Editing a minibinder against a Paenibacillus protein

The target is the cyclic-phosphate processing Receiver domain-containing protein from Paenibacillus.

Target sequence: MIHVYMDDYRRAPEGFTLARTTEECLLMLRECEVGVLSLDYDMGLDDETGGFVVKRIVLEALFPREIYLHTSSLAGRKEMFELLYPVRPEATLVHNGPVPMAKLREIVSGAAGL

Starting binder sequence: PLAAARQLFAVVARRGRRLSPRTRRALARILRRAVEDWRRGGDRVPYARYMMRDTERLADVIGAGEMEKHPALRREFRRRAR

The two are predicted to dock like this:
């Protein structure tokens, strides 16, 4: 199981795999078991937004265990949350904000190596 | 980064040339970052073991030049190329 941080600019927190583009993020969602996913909304100029990723998650049923939204875009965060929350599977948690420090520490302490 | 690189490299082993060019480019970027992280982390991080299992497929995805960036990958890649 992996944790994914999608951002075109910031460094990923410890314990997270960085996705620098929407295509990298979707590749990981399609091909890997994803626990925690943290999404930005605004991505690079030649890329899609976090909204696009969320739409693909819903359409292709690519829900991870937990979703966080770390974007500073209030409209982008609202868009992503409103697309995800009503249709989330029972086993999927959707959070309307970034990964809290307690969760980050939990992820680091829970990392079991390979 | 390690678990993701391992899982994504397994996709290369299974699907090979059936991957779209866009998917292969995304995969290559992720795997190149994993090799660089390994190079910087040295022997403290055992990322290499699964990448070493099929250096020919890894080189096909990330490029032969990228294999030269880590001494152990370089040695194994050159050994198998003989």
């Amino acid at each position: 199981m992996i944790h994914v941080y999608m951002d075109d600019y910031r460094r990923a927190p410890e314990g997270f795999t960085l996705a620098r583009t929407t295509e990298e993020c979707l590749l990981m969602l399609r091909e890997c078991e994803v626990g925690v996913l943290s999404l930005d909304y605004d991505m690079g100029l030649d890329d899609e937004t976090g909204g696009f990723v969320v739409k693909r998650i819903v359409l292709e049923a690519l829900f991870p265990r937990e979703i966080y939204l770390h974007t500073s875009s209030l409209a982008g965060r609202k868009e992503m949350f409103e697309l995800l929350y009503p249709v989330r599977p029972e086993a999927t948690l959707v959070h309307n904000g970034p990964v809290p420090m307690a969760k980050l520490r939990e992820i680091v302490s829970g990392a079991a190596g390979l | 980064p390690l678990a993701a690189a391992r899982q994504l490299f397994a996709v290369v082993a299974r699907r090979g040339r059936r991957l779209s060019p866009r998917t292969r480019r995304a995969l290559a970027r992720i795997l190149r970052r994993a090799v660089e992280d390994w190079r910087r982390g040295g022997d403290r991080v055992p990322y290499a073991r699964y990448m070493m299992r099929d250096t020919e497929r890894l080189a096909d995805v990330i490029g032969a030049g990228e294999m030269e960036k880590h001494p152990a990958l370089r040695r194994e890649f050159r050994r198998r190329a003989r």

All structures and binding effects here are model predictions, so experiments might show something different.

Q: With the starting binder as the reference, the design to beat, what does the edit R22->K in helix 2 do?

A: The modelled interface deteriorates, and the edit is dropped. Binder R22 forms a salt bridge with target E23, whereas the lysine variant cannot be placed reliably on the target. Both side chains are positive, so arginine's longer reach or broader hydrogen-bonding group may matter.

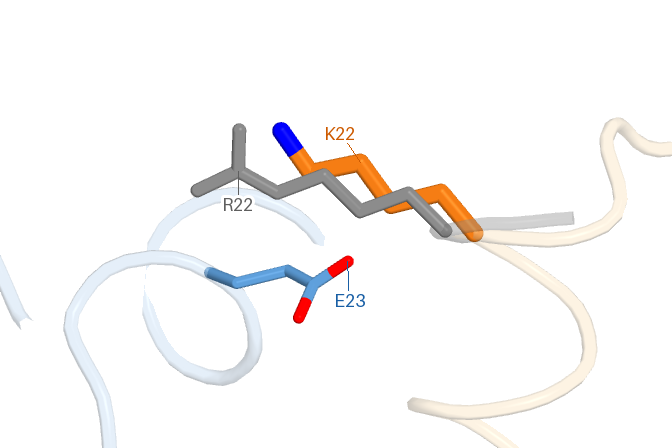
The edit R22->K beside target E23, with the old side chain in gray, the new one in orange and the target in blue. Here and below, any dashes link polar atoms that lie close in one sampled model; only those that persist from model to model count as bonds in the text.

Q: What happens with G41->R, further along helix 2?

A: The calculation strongly favors it, and this design becomes the reference. Glycine has no lasting contact, but R41 rests against target E14 and forms a salt bridge with it, probably adding an anchor. Elsewhere, binder T23 gains contact with target L27, and binder R33 settles against target L18 while nearing the target's positive R20. Binder A4 loses contact with target I2.

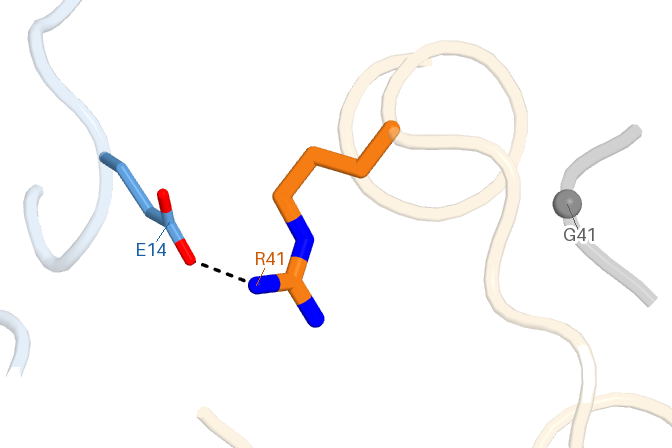
G41->R near target E14, with the old binder superimposed on the new pose.

Q: How does R41->Y compare at the same position?

A: It is expected to hurt, so R41 stays. Tyrosine still lies against target E14 but cannot form the salt bridge. This suggests that packing supplies only part of arginine's benefit beside this acidic residue.

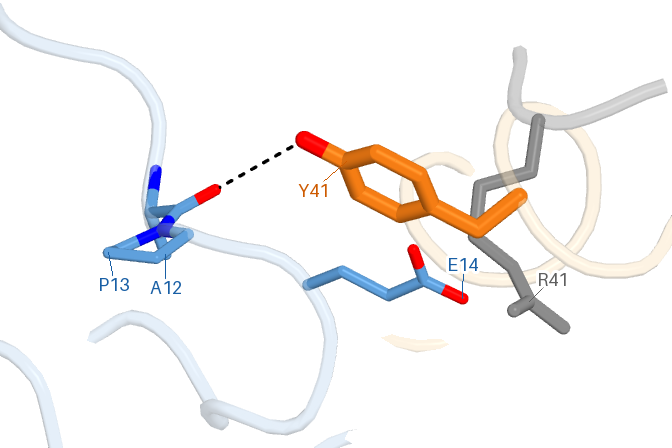
R41->Y with target A12, P13 and E14.

Q: What follows from D37->L in helix 2?

A: The modelled interface deteriorates sharply, and the reference keeps D37. The aspartate only grazes target L18, yet the leucine variant has no dependable pose. So faint a contact does not explain so large a loss.

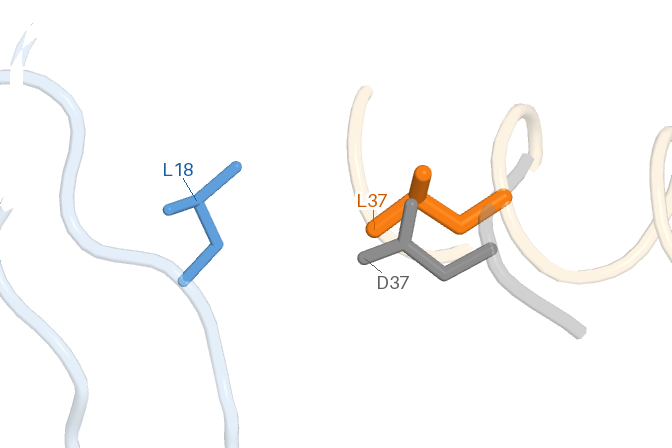
D37->L next to target L18.

Q: What is the effect of A3->D in helix 1?

A: This edit is expected to help and joins G41->R in the reference. Alanine brushes target M1 and I2, and aspartate does the same while also skimming target L114. These marginal contacts leave the gain unexplained.

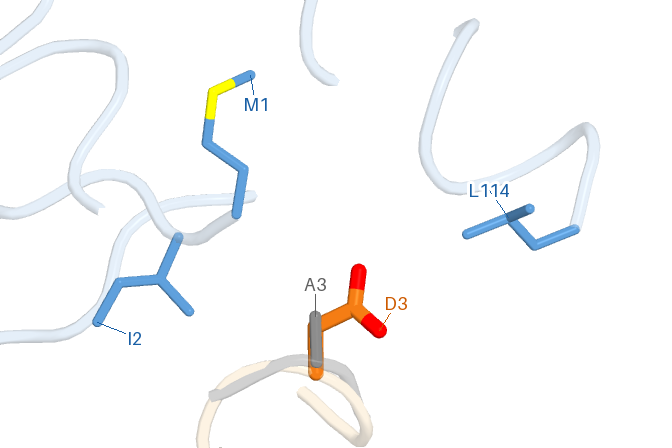
A3->D with target M1, I2 and L114.

Q: What comes of pairing D54->L in helix 3 with M67->L in a loop?

A: The prediction is essentially unchanged, and neither edit is kept. Neither position engages the target steadily before or after, which fits a neutral result.

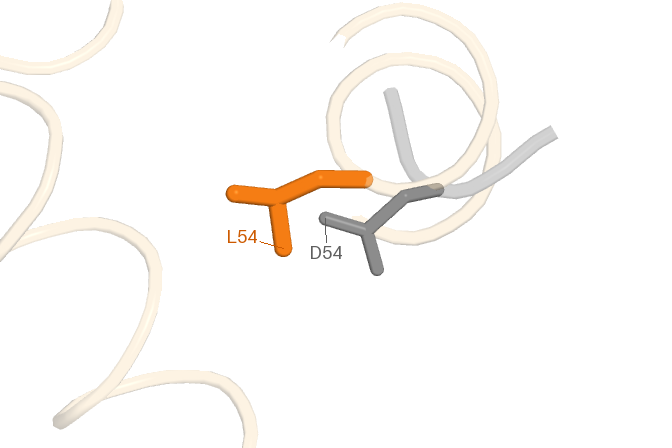
D54->L, with no target residue near enough to show.

Q: How does the binder respond to R41->A in helix 2?

A: The edit is strongly disfavored by the calculation and is discarded. In the current reference, R41 lies against target E14 and hydrogen-bonds to the backbone of target A12. Alanine keeps neither contact, presumably because it is too short to reach this target loop.

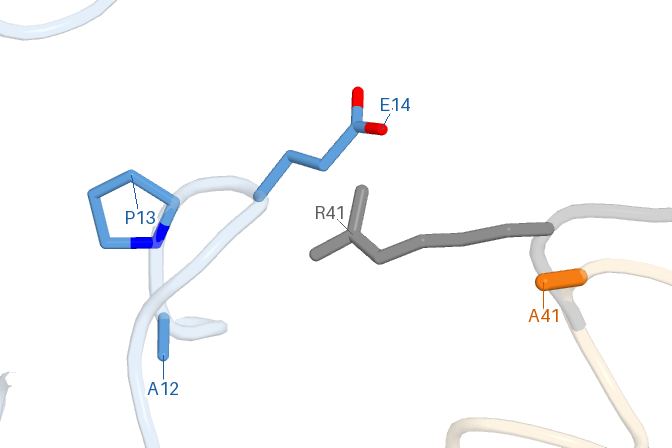
R41->A with target A12, P13 and E14.

Q: What do R33->G and R41->G do together in helix 2?

A: They are expected to hurt badly, so both arginines remain. Binder R33 normally hydrogen-bonds to the backbone of target L18, lies against target L18 and R20, and forms a salt bridge with target E24. Neither glycine holds a contact, and the binder shifts. Binder Q7, R14 and T23 lose contacts, while D3, A4 and L8 gain some. Glycine may also loosen the helix, and this step cannot divide the loss between the edits.

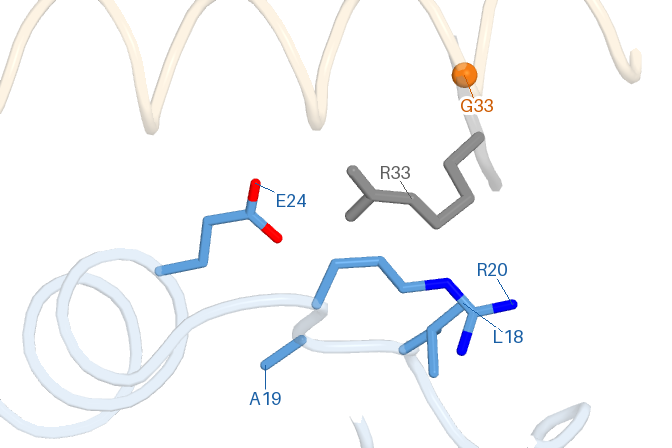
R33->G with target L18, A19, R20 and E24.

Q: What about V11->Y in helix 1 with D37->I in helix 2?

A: The calculation heavily disfavors the pair, and the reference stands. Binder V11 sits against target E31, while binder D37 has no stable contact in this reference. The variant cannot be positioned with confidence. Tyrosine may be too bulky here, but the earlier D37->L result makes a hydrophobic residue at 37 suspect too.

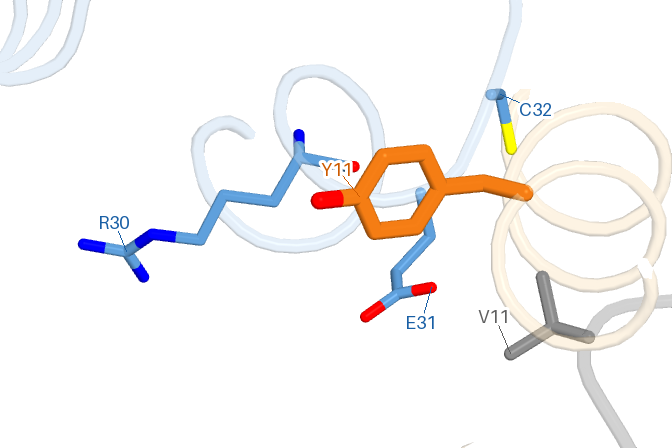
V11->Y with target R30, E31 and C32, the variant superimposed on the earlier design's pose.

Q: How do I30->M and R33->Y, both in helix 2, fare?

A: The modelled interface deteriorates greatly, and both are dropped. Methionine retains isoleucine's packing against target E24 and M28 and adds target A19, while binder L8 gains contact with target M28. Tyrosine still lies against target L18 and R20, but loses the backbone hydrogen bond and trades the salt bridge to target E24 for packing and a hydrogen bond. Arginine's polar links may be worth more than the added packing, although neither edit is tested alone.

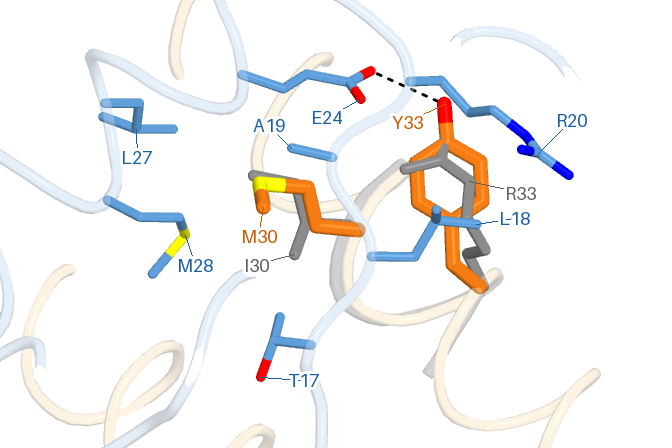
I30->M and R33->Y amid target T17, L18, A19, R20, E24, L27 and M28.

Q: What does R29->N change in helix 2?

A: It is disfavored by the calculation, so R29 stays. The arginine forms salt bridges with target E23 and E24, whereas the shorter, neutral asparagine hardly reaches E24. This acidic patch seems to suit a long, positive side chain.

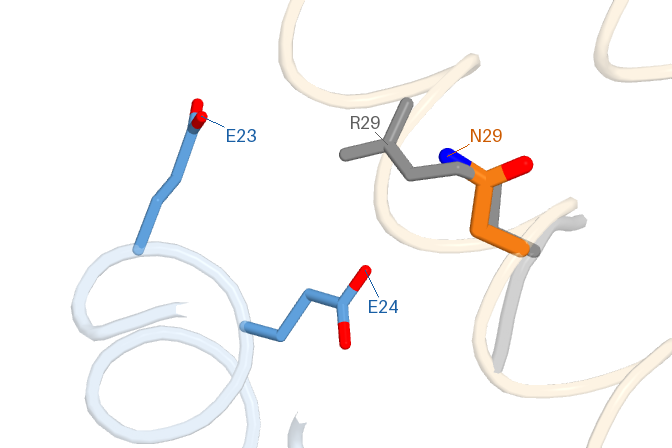
R29->N facing target E23 and E24.

Q: What happens when A34->V accompanies R41->A in helix 2?

A: The modelled interface holds about level, and the reference is retained. Position 41 again loses target A12 and E14, while valine lightly touches target T17, where A34 has no steady contact. Binder R44 gains a salt bridge with target E14, and binder D3 replaces Q7 against target I2. Since R41->A alone is strongly disfavored, A34->V appears to compensate, perhaps by helping R44 take over at the target loop.

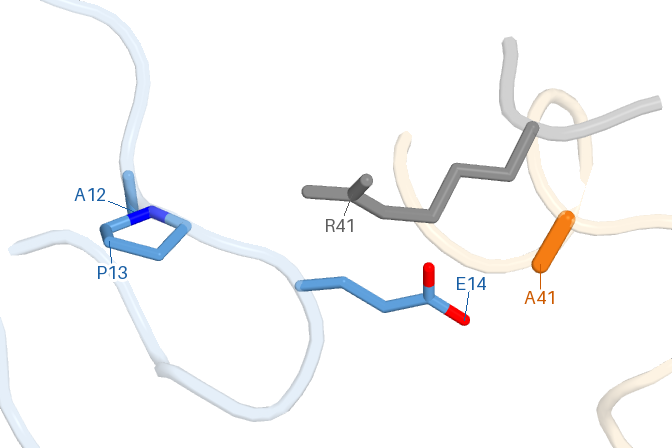
R41->A from the paired edits, with target A12, P13 and E14.

Q: What is the result of L8->W in helix 1 with R22->Y in helix 2?

A: This step is expected to hurt considerably and is not carried forward. In the reference, binder L8 skims target M28 and C32, and binder R22 has both packing and a salt bridge with target E23. The variant yields no trustworthy pose. Crowding by tryptophan, loss of the positive charge, or both could be responsible.

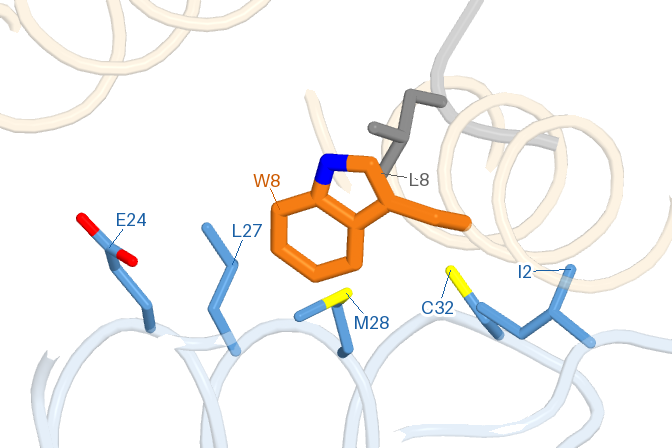
L8->W with target I2, E24, L27, M28 and C32, the variant overlaid on the earlier design's pose.

Q: How does the calculation treat A4->S in helix 1 with R41->H in helix 2?

A: It strongly disfavors them, and neither is kept. The reference sets binder A4 against target T17 and binder R41 against target A12 and E14, but the variant's placement is uncertain. Histidine is shorter than arginine and mostly neutral, and serine makes a small packing site more polar. Either could contribute.

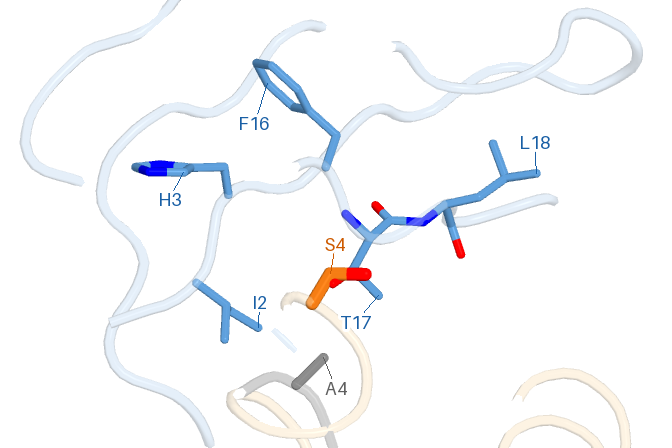
A4->S with target I2, H3, F16, T17 and L18, the variant overlaid on the earlier design's pose.

Q: What do A26->L in helix 2 and G63->D in helix 3 do together?

A: The modelled interface improves, and both enter the reference. Binder A26 only grazes target L27, whereas leucine packs against target E23 and L27. Position 63 has no persistent target contact in either form. Fuller packing on the target helix is a plausible cause, but an effect of D63 within the binder cannot be excluded.

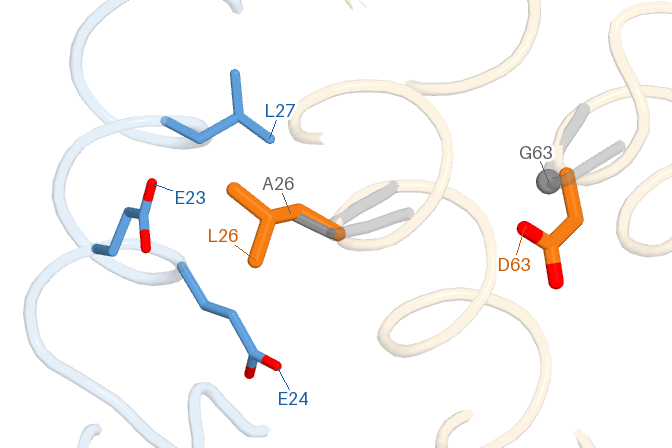
A26->L and G63->D, with target E23, E24 and L27.

Q: What does R74->Y in helix 4 do?

A: It is expected to hurt substantially, so R74 remains. Neither side chain makes a stable contact with the target, so the contacts offer no explanation. An effect on the binder's own fold is possible.

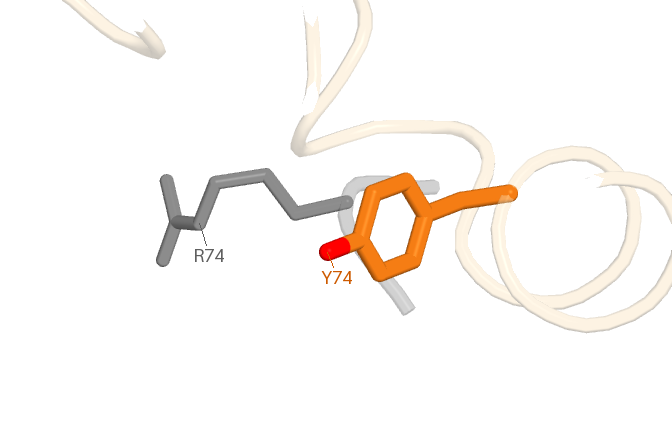
R74->Y, with the old binder superimposed on the new pose and no target residue near enough to show.

The best design overall carries A3->D, A26->L, G41->R and G63->D. The calculation strongly favors it over the start and predicts its interface with confidence.

Final binder sequence: PLDAARQLFAVVARRGRRLSPRTRRLLARILRRAVEDWRRRGDRVPYARYMMRDTERLADVIDAGEMEKHPALRREFRRRAR

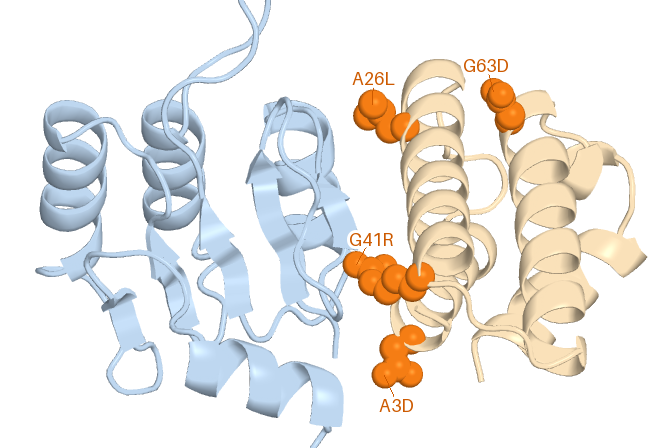
The whole final complex, with the target in pale blue, the binder in pale orange and the side chains that differ from the start as orange spheres.

The predictions favor a binder that meets this target's glutamates with arginines. On binder helix 2, R22 pairs with target E23, R29 and R33 pair with target E24, and R41 reaches target E14. Binder R33 and R41 also hydrogen-bond to the target backbone at L18 and A12, respectively. Alongside these, binder T23 and the hydrophobic L26, L27 and I30 cover the target helix around its L27 and M28.

On binder helix 1, the modelled interface uses the compact A4 and V11 against target T17 and E31, respectively. The polar binder Q7 hydrogen-bonds to the backbone of target E33, and binder R14 and R15 form salt bridges with target E31. Aspartate is favored over alanine at binder position 3.

The predictions argue against lysine at binder position 22, asparagine at 29, and giving up R41 without compensation. They also disfavor hydrophobic replacements for binder D37 and tyrosine at 74, although those positions have little or no target contact. Every step that introduces an aromatic side chain is disfavored, though several include a second edit, so rings call for caution at the positions tried.